# Fitting an antibody to a sulfur carrier's hydrophobic patch and tail

How does an antibody hold a site that combines nonpolar strands, charged loops and a tail with few side chains to grip? The molybdopterin synthase sulfur carrier subunit from Gammaproteobacteria poses this problem. All structures and binding changes described here are computed, and none has been checked by experiment.

Target: MEIQFYGVLQEVAGKRSTSFPLEEPTALVEVLERLQEQLPGLAAHMPRLACAIDDEIVPRTHTIEPGATLALLPPVSGG

Starting antibody Fv: VH: EVQLVESGGGLVQPGGSLRLSCAASGFTFSDYSMNWVRQAPGKGLEWVSYIDDIDGSTYYADSVKGRFTISRDNAKNSLYLQMNSLRAEDTAVYYCARAEHYIDDDGPAIIYDYWGQGTLVTVSS VL: DIVMTQSPLSLPVTPGEPASISCRSSQSLQYFPGIYTLDWYLQKPGQSPQLLIYLASNRLSGVPDRFSGSGSGTDFTLKISRVEAEDVGVYYCMQDLGRMTFGQGTRLEIK

A model of the two together, with the target as the first chain:
């Protein structure tokens, strides 16, 4: 799957997107936990993120498919 | 229950300085970014400055950059605006406003639902 | 900076009649597909500003349903279906996709 970083998260991650291998459908909350382990700088932003799968906002209890695109949307902070 | 109270306004001559304070209560101050917004008499709203709650980054309107400094003291639940080299065009009511993070089914937003009552700064010779 | 332009700047309205306020931005306010960082505030006489509408079309809890927001891209509208005396004040659109900027304000008055 692909993870896209919006707003301030591009600076925190150092990139606009990353490949994130999944072998099976996984709860989004679990994907976020694993992503934080790879990118600890995300932890401060995690409570504020909206998540979108294929351009639709979804709750963190949503299950994400291995081929999906996940967008991480922080609140806009100017810029 | 959320309260923001500005103070420190007054009459000052051009070239002078003032320090504004905004006392916060009823919420966890360190979890929120903060703004100063001003309104000249009979005029509209103008953003002045912003301080981020996560990394402490500061941002300024071009009209005040280099003269004004925003800061915060999380231990005192207080926001500050140090205003130097004041000019007549800085005359305004200065509001502090909390940047509330709001996530719902329609996406992430920053909303400014809580504003103080304002403090008047008059710059006159 | 993103310039916000409101029209009209003055809006006299008969009580019970509808009102409409336009806001245009100098560039698109799209943050993400379907999401526009455009808010509407009301400043009643002698008061601090209060939020009415966020993300172009979402009413803040407690705001009467006679208020509605719409628009996309660079063109946004605030509508009041039936103006009441308590609606008097200055209405501002605001964007924070970039540095926060406000429209000039629209003064709504009862005629």
């Amino acid at each position: 799957m692909e993870i896209q970083f919006y707003g301030v998260l591009q600076e925190v991650a150092g990139k606009r997107s990353t490949s994130f291998p999944l072998e099976e459908p996984t709860a989004l909350v679990e994907v976020l936990e694993r992503l934080q382990e790879q990118l600890p700088g995300l932890a401060a932003h995690m409570p504020r993120l909206a998540c979108a799968i294929d351009d639709e906002i979804v709750p963190r209890t949503h299950t994400i498919e291995p081929g999906a695109t996940l967008a991480l949307l922080p609140p806009v902070s100017g810029g | 229950e959320v309260q923001l109270v500005e103070s420190g306004g007054g009459l000052v001559q051009p070239g002078g300085s003032l320090r504004l304070s905004c006392a916060a209560s009823g919420f966890t101050f360190s979890d929120y970014s903060m703004n100063w917004v001003r309104q000249a008499p009979g005029k509209g709203l103008e953003w002045v400055s912003y301080i981020d709650d996560i990394d402490g980054s500061t941002y300024y309107a071009d009209s005040v950059k280099g003269r004004f400094t925003i800061s915060r003291d999380n231990a005192k639940n207080s926001l500050y605006l140090q205003m130097n080299s004041l000019r007549a065009e800085d005359t305004a009511v200065y509001y502090c406003a909390r940047a509330e993070h709001y996530i719902d089914d329609d996406g992430p937003a920053i909303i400014y639902d809580y504003w103080g009552q304002g403090t008047l700064v008059t710059v006159s010779s | 900076d993103i310039v916000m332009t409101q029209s009209p700047l003055s809006l006299p309205v008969t009580p019970g009649e509808p009102a409409s306020i336009s806001c245009r931005s100098s560039q698109s306010l799209q943050y993400f597909p379907g999401i526009y960082t455009l808010d509407w505030y009301l400043q009643k006489p002698g008061q601090s500003p209060q939020l009415l509408i966020y993300l172009a079309s979402n009413r803040l809890s407690g705001v009467p349903d006679r208020f509605s927001g719409s628009g996309s891209g660079t063109d946004f509208t605030l509508k009041i279906s039936r103006v009441e005396a308590e609606d008097v004040g200055v209405y501002y659109c605001m964007q924070d996709l970039g540095r926060m900027t406000f429209g000039q304000g629209t003064r709504l008055e009862i005629k």

Numbering is sequential along each chain. Antibody residues are marked VH or VL, and unmarked residues belong to the target. Each variant is compared with the template, the best design so far.

## CDR-H2 and CDR-L3

What does swapping VH Tyr50 to Leu do? The ranking is essentially unchanged, so the template stays. Ring or branched chain, this CDR-H2 residue only grazes Ser77.

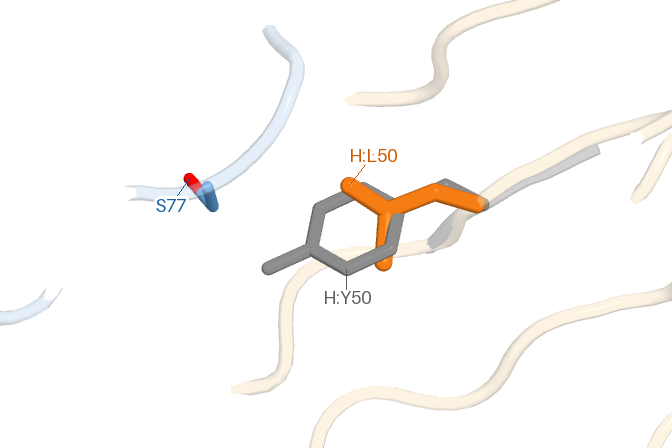
VH Tyr50 to Leu beside Ser77, with the old side chain gray, the new one orange and the target blue. The close-ups each come from a single predicted structure, whose polar contacts are dashed; the discussion ignores those that don't recur across predictions.

How does VH Ile54 to Glu fare? Predicted affinity decreases. Isoleucine rests against helical Ala44 and His45 and against Arg48, while glutamate keeps only Arg48, forming a salt bridge. That bridge and a new backbone hydrogen bond between VL Asp96 and Gly78 apparently cannot replace the helix contact.

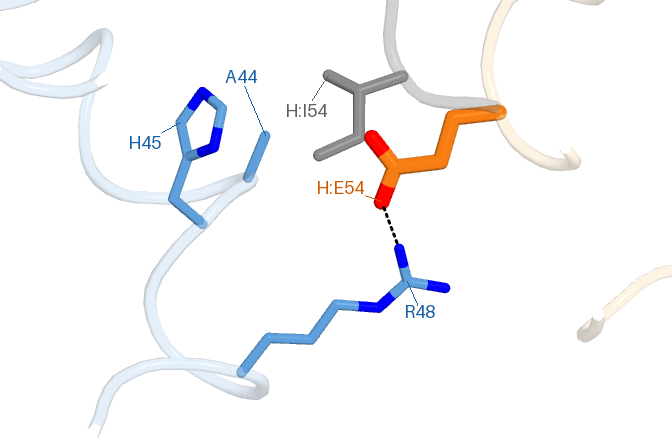
VH Ile54 to Glu, with Ala44, His45 and Arg48.

And VL Gly98 to Glu, in CDR-L3? It ranks about level and is not kept. Glycine skims Gly78 and Gly79, and glutamate skims only Gly78, finding no charged partner on the target.

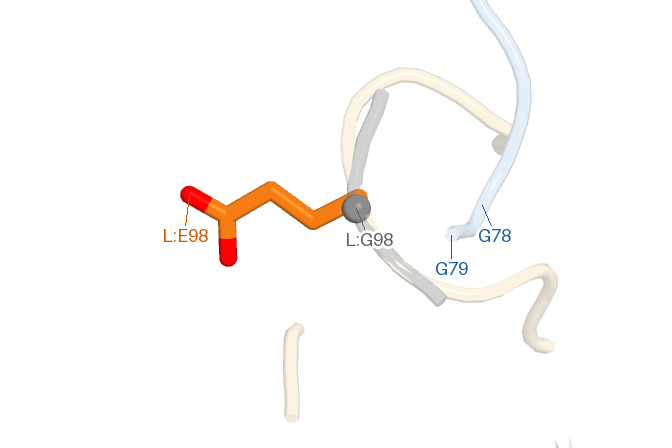
VL Gly98 to Glu near Gly78 and Gly79.

## CDR-H3 and its neighboring loops

What comes of combining VH Ile110 to Val, VL Asp96 to Lys and VL Leu97 to Arg? The variant ranks lower. Valine loses isoleucine's hold on Pro75, Val76 and Ser77. Lysine meets the latter two, but arginine makes no stable contact. The antibody shifts, gaining some tail contacts while VH Pro108 leaves Ala50 and Leu73. No single swap can be blamed.

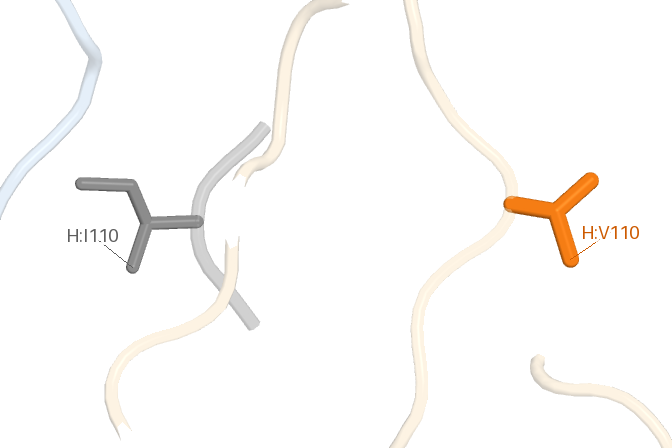
VH Ile110 to Val, with the old antibody overlaid on the new pose.

What about VH Ile103 to Val, VH Ile110 to Leu and VL Gly98 to Asp? The calculation favors this set, and all three enter the template. The smaller VH Val103 keeps Arg48 and Leu49 and adds Ala50. VH Leu110 retains only Ser77, and VL Asp98 has no lasting contact. A snugger fit for valine is plausible, though its effect is not isolated.

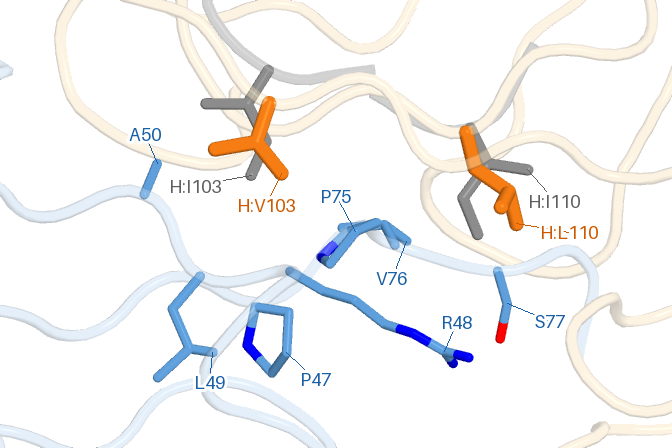
VH Ile103 to Val and VH Ile110 to Leu, with Pro47 through Ala50 and Pro75 through Ser77.

Where does VH Ile54 to Gln rank? Below the template. Glutamine hydrogen-bonds to the Ala44 backbone and still lies against Arg48, but gives up the packing with Ala44 and His45. As with glutamate, a polar bond seems a poor trade for nonpolar coverage of the helix.

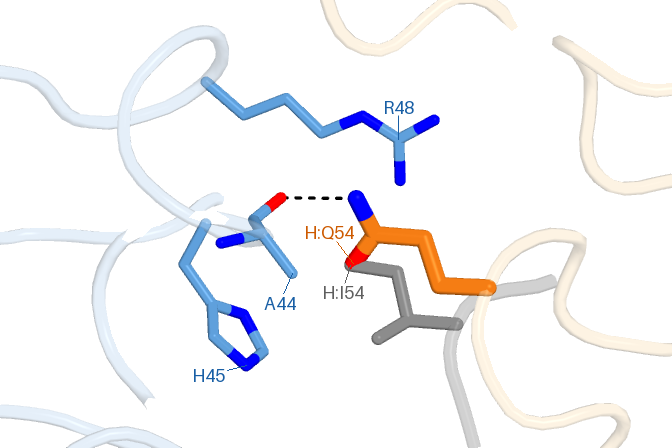
VH Ile54 to Gln beside Ala44, His45 and Arg48.

How do VH Val103 to Ala, VH Asp105 to Leu and VH Gly107 to Val act together? They are expected to hurt. Alanine loses Arg48, Leu49 and Ala50, leucine only brushes the last two, and the new valine finds no steady partner. VH Pro108 also trades Pro74 and Pro75 for a backbone hydrogen bond to Val76, suggesting that the loop sits differently.

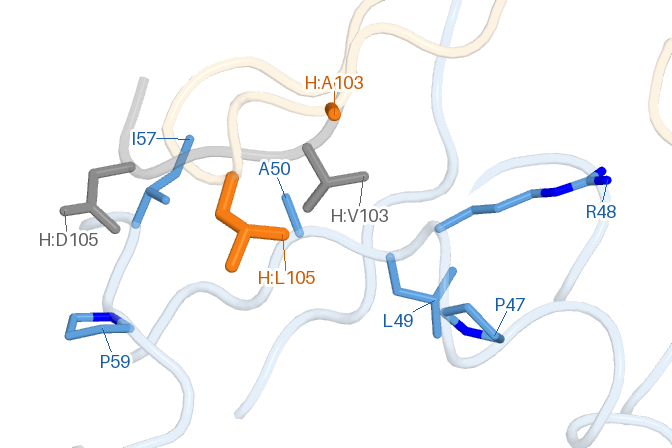
VH Val103 to Ala and VH Asp105 to Leu, with Pro47 through Ala50, Ile57 and Pro59.

What follows from VH Leu110 to Thr? Predicted affinity increases, and the swap is carried forward. Leucine leans on Ser77, whereas threonine hydrogen-bonds to the Val76 backbone. A small polar residue probably suits the tail's accessible backbone, enough to offset a lost hydrogen bond between VH His101 and Arg48.

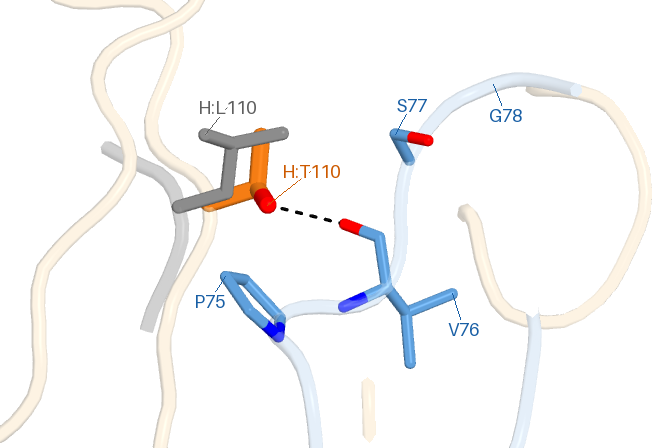
VH Leu110 to Thr alongside Pro75 through Gly78.

What is the effect of VH Ile54 to Val with VL Leu97 to Thr? The pair is disfavored by the calculation. One carbon shorter, valine loses His45 and scarcely reaches Ala44 and Arg48, while VL position 97 grazes Val76 either way. The contacts suggest that reach matters at VH position 54, though the swaps are not separated.

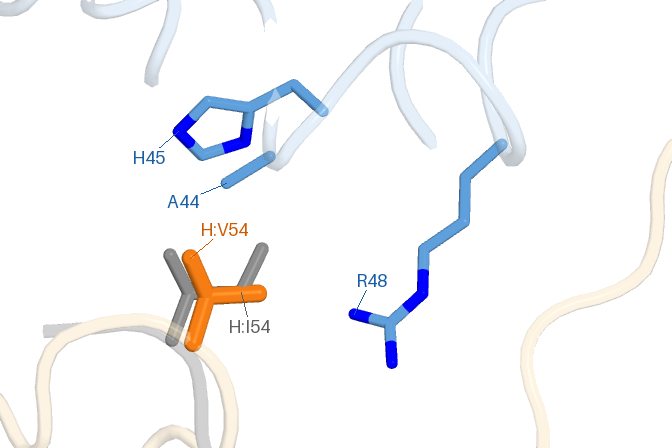
VH Ile54 to Val, with Ala44, His45 and Arg48.

Does VH Tyr112 to Leu matter? The ranking hardly moves, and tyrosine stays. Its faint contacts with Ser77 and Gly78 vanish, so they probably contribute little.

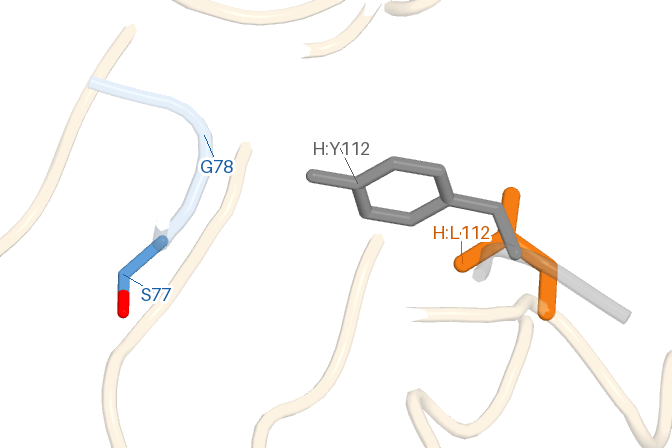
VH Tyr112 to Leu near Ser77 and Gly78.

How about VH Ala109 to Ile with VL Asn58 to Lys? This variant ranks higher, and both swaps join the template. VH position 109 only skims Pro75 before and after, and VL position 58, in CDR-L2, has no stable contact in either form. The contacts do not explain the gain.

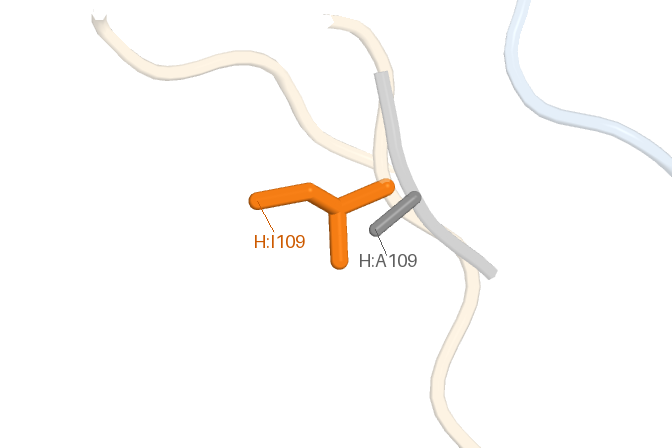
VH Ala109 to Ile, with no target residue close enough to draw.

What happens with VH Gly107 to Leu, VH Pro108 to Trp and VL Pro33 to Leu? Predicted affinity decreases sharply. VH Pro108 nestles among Ala50, Leu73, Pro74 and Pro75. Tryptophan instead covers Pro47, Arg48, Leu49 and Pro75, with a backbone hydrogen bond to Val76. VH Leu107 gains Ile57 and Val76, while VL Leu33 loosens proline's contact with Asp55. The antibody shifts and VH Ile54 loses His45, so the added bulk may displace a better fit.

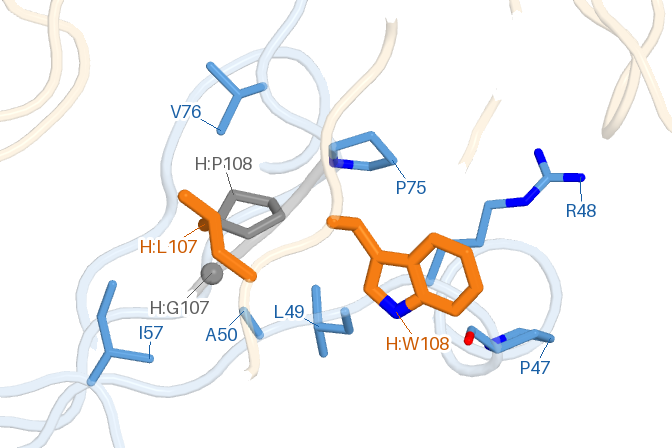
VH Pro108 to Trp and VH Gly107 to Leu, with Pro47 through Ala50, Ile57, Pro75 and Val76.

And VH Ile109 to Leu paired with VL Arg99 to Lys? It ranks far worse. Leucine still grazes Pro75, and lysine brushes Gly79 as well as arginine's Gly78. Elsewhere, VL Tyr31 loses Tyr6. These modest changes do not fully explain so large a drop.

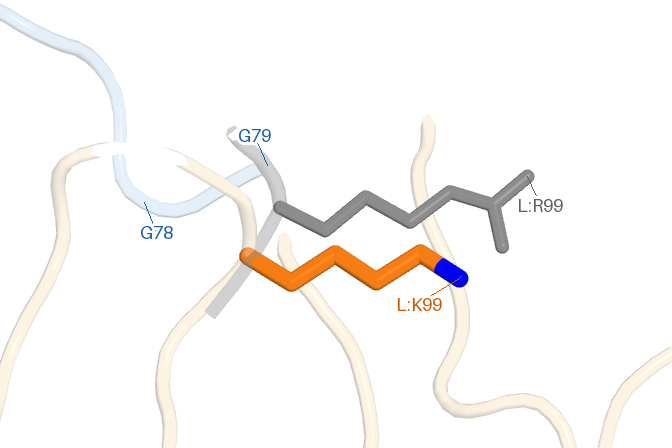
VL Arg99 to Lys beside Gly78 and Gly79.

## From CDR-H1 across to CDR-L1

What does VH Tyr32 to Ser change? Predicted affinity holds about steady, and the template is retained. Neither side chain engages the target consistently from this CDR-H1 position.

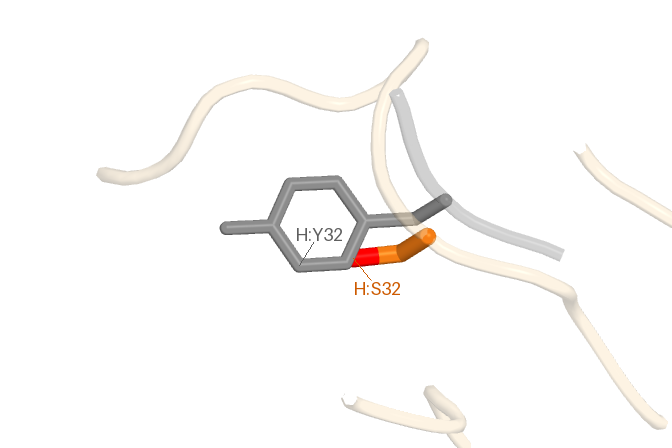
VH Tyr32 to Ser, with no target residue within drawing range.

How do VH Tyr59 to Phe, VH Gly107 to Pro and VL Met100 to Lys fare? The calculation strongly disfavors them. The CDR-H2 ring moves from Gly79 to Gly78, proline presses on Ile57 where glycine only skimmed, and lysine, like methionine, hardly reaches the tail. Meanwhile VH Ile54 loses His45, VH His101 loses Pro75 and VH Val103 loses Leu49. A stiffened CDR-H3 or the new charge could be responsible.

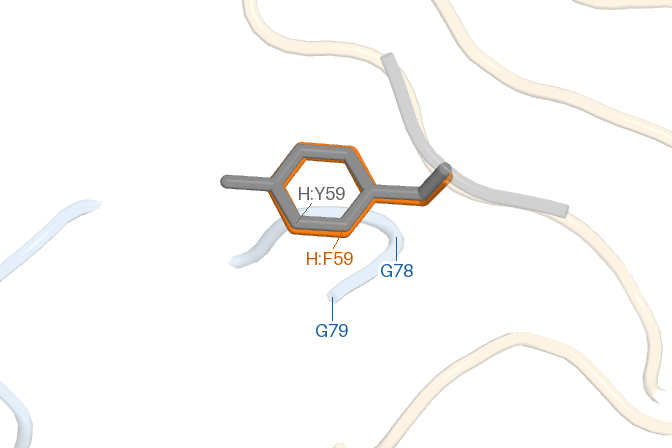
VH Tyr59 to Phe near Gly78 and Gly79, with the old antibody overlaid on the new pose.

What results from VH Val103 to Ala with VL Phe32 to Ser? The variant ranks much lower. This time alanine keeps Arg48, Leu49 and Ala50. In CDR-L1, however, phenylalanine spans Tyr6, Ala52, Asp55, Ala71 and Leu73, while serine merely grazes Leu73. VL Tyr31 also loses Tyr6 and Leu73. Uncovering the nonpolar strands is the likelier cause, although alanine may contribute.

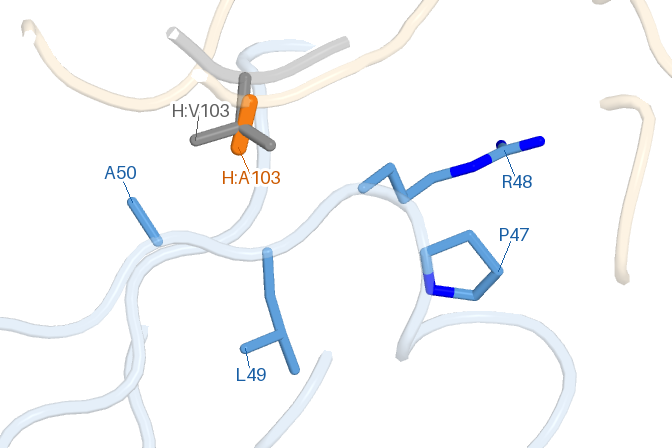
VH Val103 to Ala, with Pro47 through Ala50.

## The whole interface

The best design overall carries VH Ile103 to Val, VH Ala109 to Ile, VH Ile110 to Thr (by way of Leu), VL Asn58 to Lys and VL Gly98 to Asp. It ranks far above the start, and its interface is predicted with confidence.

Final design: VH: EVQLVESGGGLVQPGGSLRLSCAASGFTFSDYSMNWVRQAPGKGLEWVSYIDDIDGSTYYADSVKGRFTISRDNAKNSLYLQMNSLRAEDTAVYYCARAEHYVDDDGPITIYDYWGQGTLVTVSS VL: DIVMTQSPLSLPVTPGEPASISCRSSQSLQYFPGIYTLDWYLQKPGQSPQLLIYLASKRLSGVPDRFSGSGSGTDFTLKISRVEAEDVGVYYCMQDLDRMTFGQGTRLEIK

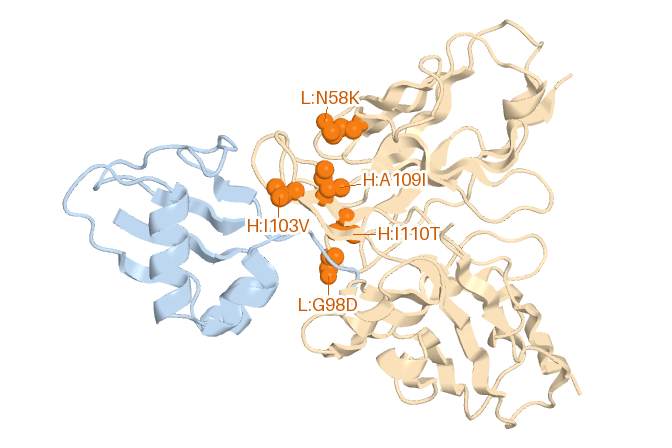
The final complex, with the target pale blue, the antibody pale orange and side chains that differ from the start as orange spheres.

What, then, does this target want? The predictions favor aromatic rings at VL positions 31 and 32 over the strands, and compact VH Val103 and VH Pro108 around Ala50. At VH position 54, isoleucine covers the helix better than the polar or shorter alternatives tried. Polar contacts belong at Arg48, which takes a salt bridge from VH Asp53 and a backbone hydrogen bond from VH Asp31, and at the Val76 backbone, where VH Thr110 is preferred to leucine.

The calculations argue against combinations that crowd or stiffen the CDR-H3 tip, remove the ring of VL Phe32 or add positive charge to CDR-L3. Lone swaps at faint contacts change little, but VH Ile109 and VL Arg99 are best kept, since even a conservative exchange of the pair is expected to hurt considerably.